# Side-chain replacements in a nanobody against a ligase D phosphoesterase domain

The starting design was a nanobody (VHH) modelled against a DNA ligase D 3'-phosphoesterase domain-containing protein from Nocardioides, where it sat over a short helix and the neighboring loops and strands. All structures and outcomes here came from structure prediction, and no binding was measured.

Target sequence: MSASIFVVQRHRATTLHFDLRLEVDGVLASWAVPKEPSTDPQVKRLAVQVDDHELAHATYEDENKSIWDHGTYDSLTEPDAATAIAAGHLKFELHGARLTGVFALTRTRMNGDPKNWILVKVSGHGG

Starting nanobody: EVQLVESGGGLVQPGGSLTLSCAASGFTVSDYTMAWYRQAPGKKRELVAAIHRRGLALYMDSVKGRFTISRDNAKNSVYLQMNSLRAEDTAVYYCARMSKEYPEPDSWGQGTLVTVSS

Here is the predicted structure of the unmutated complex.
């Protein structure tokens, strides 16, 4: 009944990056995105998968970490988001203030590192 | 002095509803993420729901669709509407203010007991 949330946190660590978090099965599946997420379908963003975070982290802010965008998302990949992420490809729709429309996260085969993904806005969808 | 005072707990039958209230003083609730935690006998205190200062709400899986967190900035208060209550929702419920320095609460209320029993 309740929709799943997403959050993008702007994080000033050693370097500025963006943490994309999707609520999946009561935890936050998480990717570190070195560059600002984009709604331009021609822009591809590296997204480095990191450990899942506890759900409460979605609201956390301090002097170095702030909420850049938040809202709900719908998984568009069957059978569910958890299975899609394990398989290395998730298509999903974001309902945020900055990020709207259909996006895809796809594990890249470059370097052989399974933590490297590409985040892209899907052409022909709103947002 | 920061204070959080919960009310609204009680005995309710399975399938019933309760509204918990948390009156805050010593700070403005709209400047913080506010949360409800609960602790059942023999279990660790666990997050139930949280509401970010800009309004994003989140819920643990077992309460999604049944519980709603909200706040009233004019009354400096936070609420937890609990519907479709189940026996496993029996716990002491705590209002909490989340820290801006670490990802944990920095202030707690005294708690209000919710018992769901036939």
């Amino acid at each position: 009944m309740s929709a799943s949330i997403f959050v993008v946190q702007r994080h000033r660590a050693t370097t500025l990056h963006f943490d994309l978090r999707l609520e999946v099965d009561g935890v936050l599946a998480s990717w570190a995105v070195p560059k600002e997420p984009s709604t331009d379908p021609q822009v591809k963003r590296l997204a480095v998968q990191v450990d899942d975070h506890e759900l409460a982290h979605a609201t956390y802010e301090d002097e170095n970490k702030s909420i850049w965008d938040h809202g709900t998302y719908d998984s568009l990949t069957e059978p569910d988001a958890a299975t899609a992420i394990a398989a290395g490809h998730l298509k999903f729709e974001l309902h945020g203030a900055r990020l709207t429309g259909v996006f895809a996260l796809t594990r890249t085969r470059m370097n052989g590192d399974p933590k490297n993904w590409i985040l892209v806005k899907v052409s022909g969808h709103g947002g | 002095e920061v204070q959080l005072v919960e009310s609204g707990g009680g005995l309710v039958q399975p399938g019933g509803s309760l509204t918990l209230s948390c009156a805050a003083s010593g700070f403005t609730v709209s400047d913080y993420t506010m949360a409800w935690y609960r602790q059942a006998p023999g279990k660790k205190r666990e997050l139930v729901a949280a509401i970010h200062r800009r309004g994003l709400a989140l819920y643990m899986d077992s309460v999604k669709g049944r519980f709603t967190i909200s706040r009233d900035n004019a009354k400096n208060s936070v609420y937890l509407q609990m519907n479709s209550l189940r026996a496993e929702d029996t716990a002491v419920y705590y209002c909490a203010r989340m820290s801006k320095e670490y990802p944990e609460p920095d202030s707690w209320g005294q708690g209000t007991l919710v018992t769901v029993s036939s």

Numbering is sequential along each chain and follows no antibody scheme. Residues belong to the nanobody unless marked as the target's.

T33 in CDR1, framework L47, and H52 and L58 in CDR2 lay against the target helix, while L56 touched the adjacent strands. H52, R53 and R54 gathered around target E61, and CDR3 ran alongside target Y60. Framework K64 formed a salt bridge with target E23. Each mutant was compared with the working design, meaning the best variant up to that point.

## R53H + P103W

R53 formed a salt bridge with target E61, and P103 in CDR3 rested on target Y60. Replacing both was computed to be strongly unfavorable, and no reliable pose emerged. Histidine probably weakened the charge pairing, and tryptophan may have crowded the loop, but their effects could not be separated.

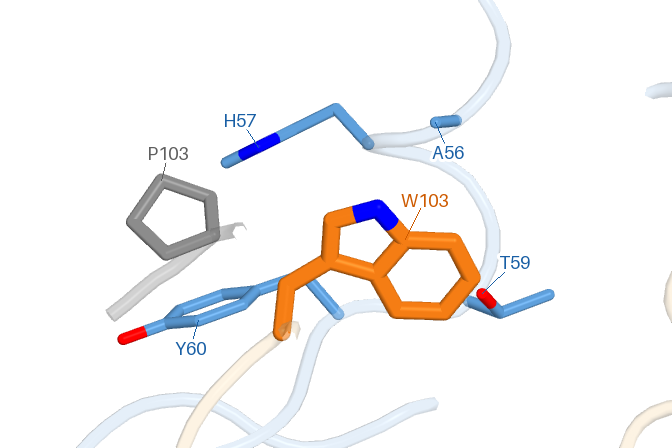
P103W, with the old side chain in gray, the new one in orange, and target A56, H57, T59 and Y60 in blue. Here and below, any dashes link polar atoms that lie close in one sampled model; the discussion ignores those that don't recur across predictions.

## P103A

This mutant changed only the proline lying against target Y60. Alanine was computed to be highly unfavorable, leaving the nanobody's placement uncertain. Proline both restricts the backbone and offers a ring to an aromatic neighbor, and either property may have mattered.

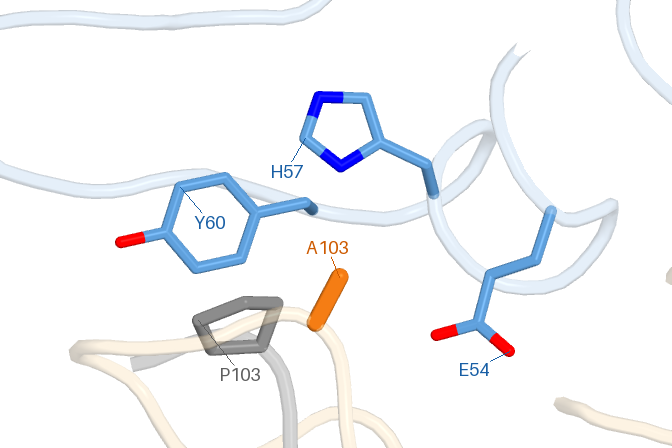
P103A beside target E54, H57 and Y60.

## L58G + S99P

L58 nestled among target I5, L55 and T59, whereas S99 in CDR3 only grazed target Y60. The pair was computed to be very unfavorable and gave no dependable complex. Glycine removed a hydrophobic side chain and proline could have distorted CDR3, so either might have been responsible.

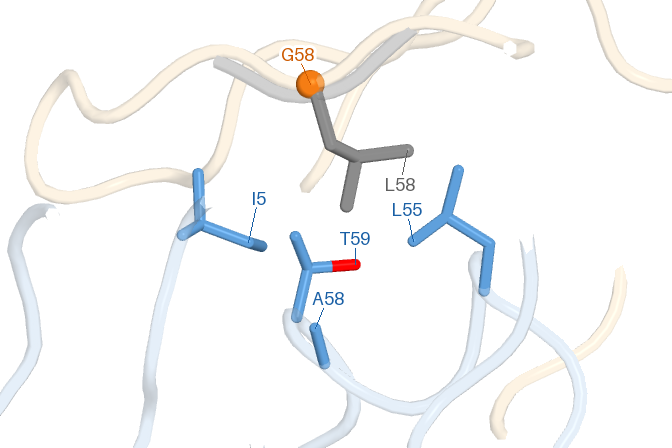
L58G, overlaid on the working design's pose, with target I5, L55, A58 and T59.

## E101R

E101 in CDR3 made a hydrogen bond to target Y60 through its own backbone. Reversing its charge was computed to be unfavorable, and the pose became uncertain. A backbone contact does not explain a side-chain preference, though glutamate may have helped to shape the loop.

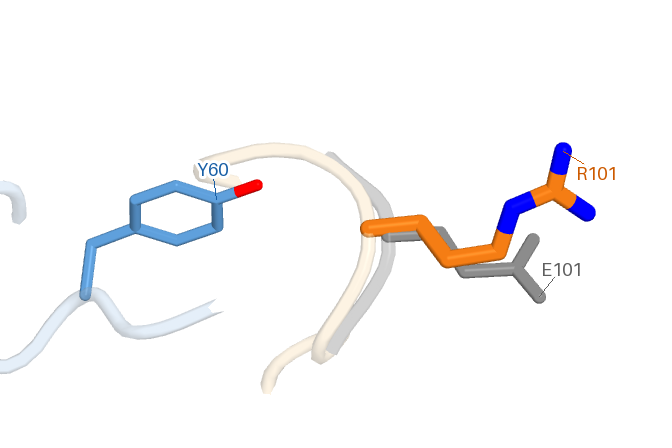
E101R next to target Y60.

## L58T

Threonine replaced the leucine that touched target I5, L55 and T59. The change was computed to be unfavorable by a wide margin, with no trustworthy pose. A shorter side chain bearing a hydroxyl probably covered this largely nonpolar patch poorly.

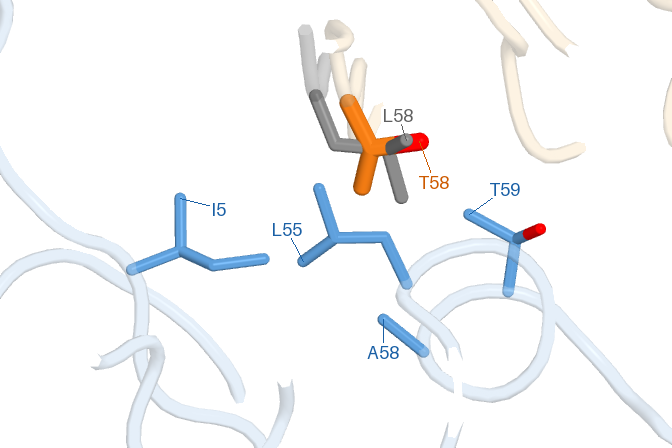
L58T among target I5, L55, A58 and T59.

## T33L

T33 in CDR1 leaned on target T59 at the end of the helix. Leucine here was computed to be strongly unfavorable, and the nanobody could not be placed reliably. The space may have suited only a small residue, or one with a polar group.

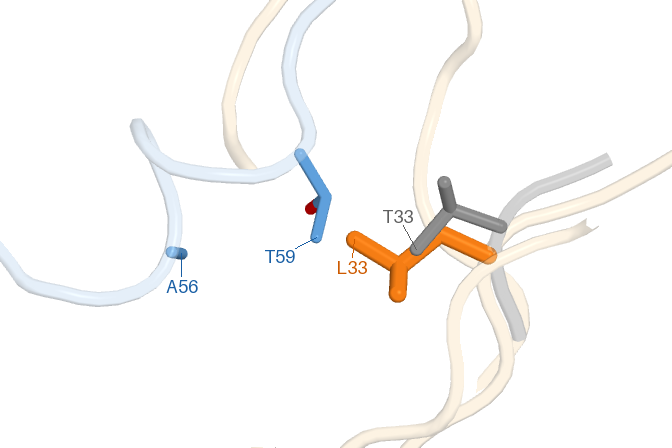
T33L near target A56 and T59.

## L58I

The leucine facing target I5, L55 and T59 was exchanged for its isomer. This replacement was computed to be favorable, and the mutant became the working design. I58 kept those contacts and added target A56. Elsewhere, T33 gained a hydrogen bond to the backbone of target T59, and L56 reached target A58 and T59. Threonine also branches at the beta carbon, so the benefit probably required that shape together with a larger, fully nonpolar side chain.

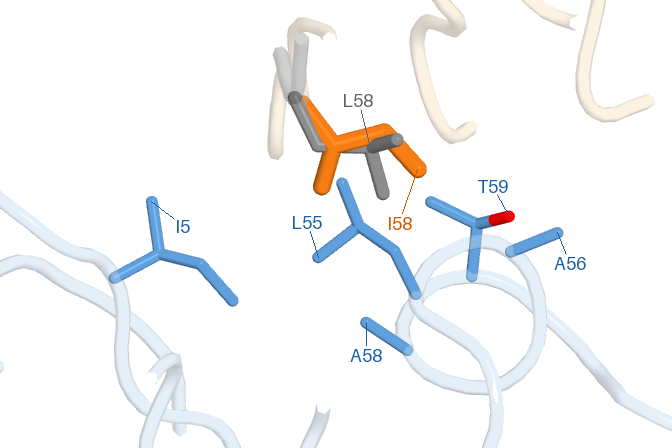
L58I with target I5, L55, A56, A58 and T59.

## E101Y

Tyrosine took the place of the CDR3 glutamate whose backbone bonded to target Y60. The result was computed to be unfavorable. Y101 only brushed that residue, and the hydrogen bond was gone. As with arginine, a larger side chain lacking the negative charge may have shifted the loop.

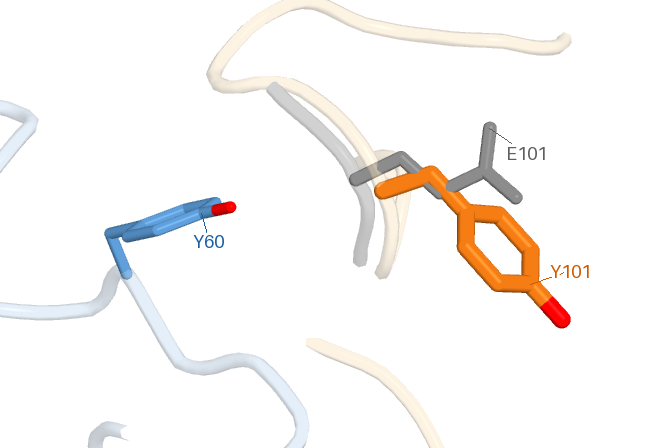
E101Y alongside target Y60.

## A57I

A57 in CDR2 made only glancing contact with target I5. Isoleucine was computed to be favorable and was carried forward with L58I. It touched the target just as lightly, although R53 now packed against target E61 in addition to pairing with its charge. The local contacts did not explain the gain, which may have come from steadying CDR2.

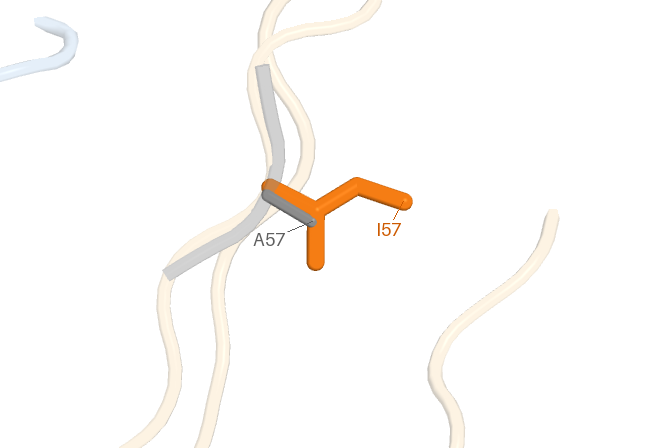
A57I, with no target residue near enough to be drawn.

## R53D + S99F

R53 lay against target E61 in a salt bridge, while S99 skimmed target Y60 and E61. Together, the replacements were computed to be highly unfavorable, and no credible pose remained. Aspartate would be expected to repel the target glutamate, but the bulky phenylalanine could also have contributed.

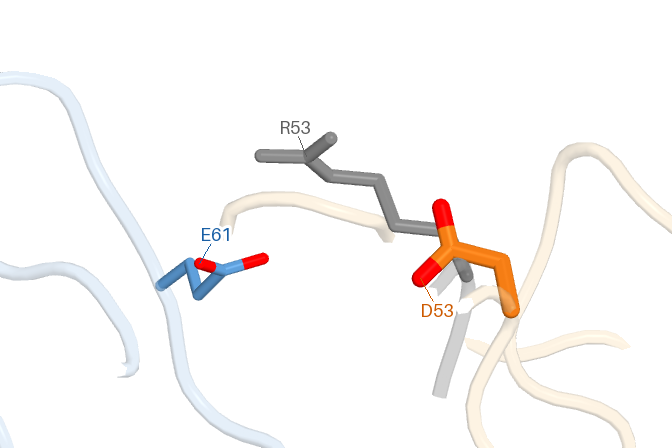
R53D opposite target E61.

## L56H + I58L

L56 contacted target V7, A58, T59 and H70, and I58 contacted target I5, L55, A56 and T59. This CDR2 mutant was computed to be very unfavorable, with its placement unresolved. Leucine at position 58 had ranked below isoleucine but had supported a pose in the starting design, which suggested that the polar histidine added to the cost.

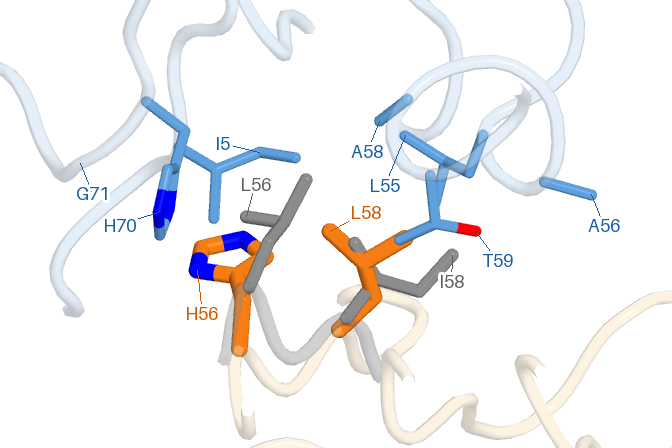
L56H + I58L with target I5, L55, A56, A58, T59 and H70.

## T33Q + I58F

T33 touched target T59 and hydrogen-bonded to its backbone, while I58 sat between target I5 and the helix. Enlarging both was computed to be strongly unfavorable and yielded no reliable complex. Crowding against the helix was a plausible cause, at either position or both.

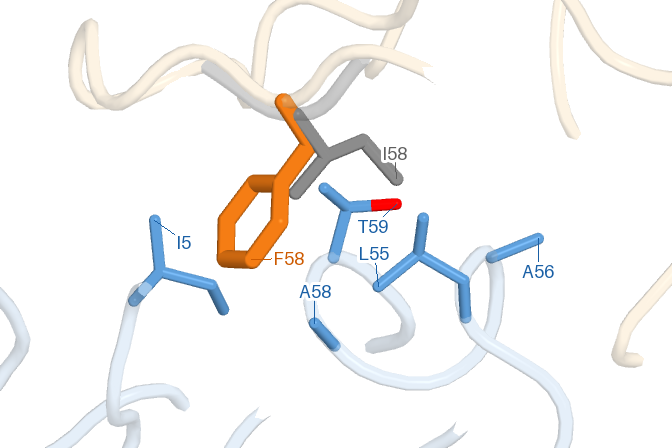
I58F, superimposed on the working design's pose, with target I5, L55, A56, A58 and T59.

## L56H + P103S

L56 spanned target V7, A58, T59 and H70, and P103 met target Y60. The combination was computed to be unfavorable to a large degree, leaving no dependable pose. Both replacements made packing residues more polar. The P103A result suggested that losing proline could have been enough, so the histidine's share remained unknown.

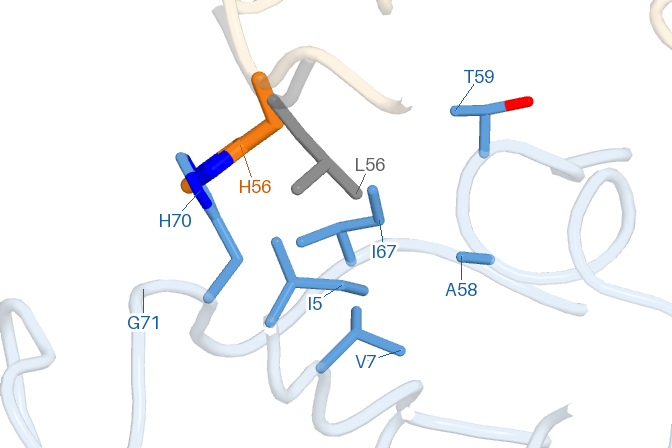
L56H, laid onto the working design's pose, near target V7, A58, T59, I67 and H70.

## L56W + Y102K

L56 lay against target V7, A58, T59 and H70, while Y102 in CDR3 used its backbone to hydrogen-bond to target Y60. This pair was computed to be favorable, and both replacements joined the working design.

W56 traded target V7 for target I67 and kept its other partners, and K102 preserved the backbone bond. L47 gained contact with target L55, as did P103 with target H57. In exchange, T33 lost its hydrogen bond, H52 left target I67, and R53 retained only its salt bridge. The broad indole ring may have bridged helix and strand better, and lysine may have suited the acidic surroundings, but neither was tested alone.

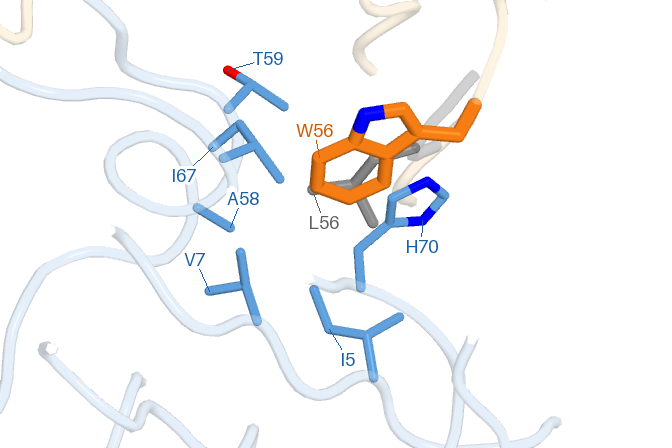
L56W among target I5, V7, A58, T59, I67 and H70.

## W56N

W56 covered target A58, T59, I67 and H70. Asparagine in its place was computed to be highly unfavorable, and the prediction settled on no clear pose. The site probably needed a sizable hydrophobic surface, a reading consistent with leucine, tryptophan and both histidine-containing mutants.

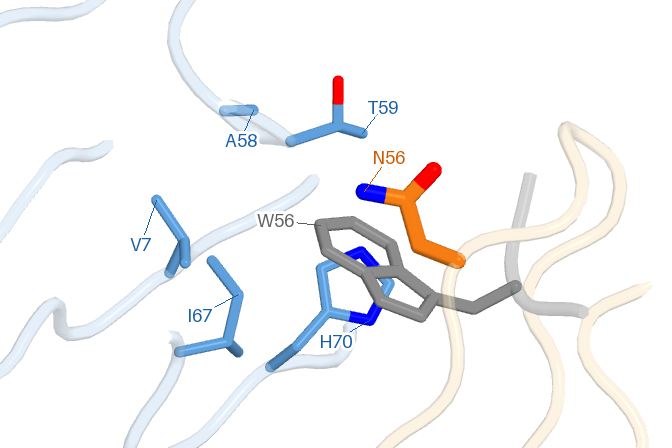
W56N beside target V7, A58, T59, I67 and H70.

## R53M + S99V

R53 paired with target E61, and S99 lightly touched target Y60 and E61. The two nonpolar replacements were computed to be strongly unfavorable. Neither new residue held a stable target contact. H52 also lost its contacts with target E61, and E101 its backbone bond to target Y60. K100 now touched target E61, while framework D61 bonded to the backbone of target G26 but approached the like-charged target D25. Loss of the salt bridge may have loosened this region, although valine's part was not isolated.

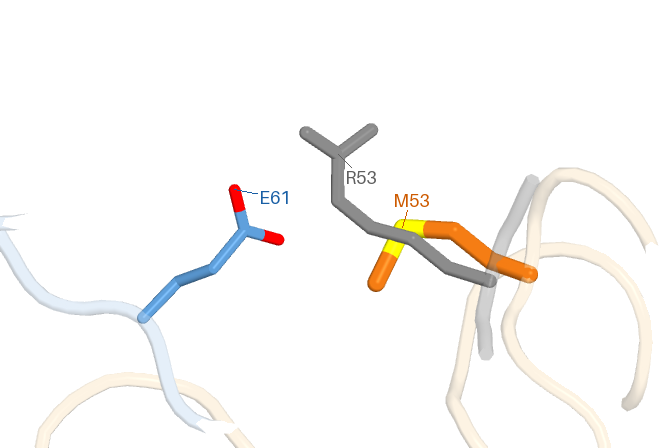
R53M facing target E61.

## The final design and what the target wants

The best variant carried L56W + A57I + I58 from the L58I replacement, together with Y102K. It was computed to be far more favorable than the starting design, and its interface was predicted with confidence.

Final nanobody: EVQLVESGGGLVQPGGSLTLSCAASGFTVSDYTMAWYRQAPGKKRELVAAIHRRGWIIYMDSVKGRFTISRDNAKNSVYLQMNSLRAEDTAVYYCARMSKEKPEPDSWGQGTLVTVSS

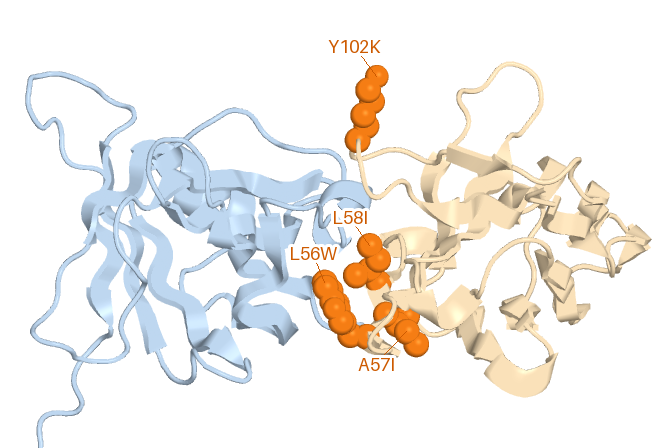
The whole final complex, with the target in pale blue, the nanobody in pale orange, and side chains that differ from the start as orange spheres.

The predictions favored a hydrophobic CDR2 surface across the target helix and adjacent strands. Isoleucine was the best residue tried at position 58, against target I5, L55 and T59. Position 56 suited a large hydrophobic residue, with tryptophan ranking highest in the company of K102. Isoleucine was also preferred to alanine at position 57, despite scant contact.

Around that core, the predictions favored keeping arginine at 53 opposite target E61, although it was only ever replaced in pairs. They also favored a small threonine at 33, and glutamate at 101 and proline at 103 where CDR3 met target Y60. L47, H52, R54 and K64 made further contacts but were never varied. The changes to avoid, by these predictions, were small or polar residues at 56 and 58, added bulk at 33 and 101, loss of the proline at 103 and, less certainly, loss of the positive charge at 53.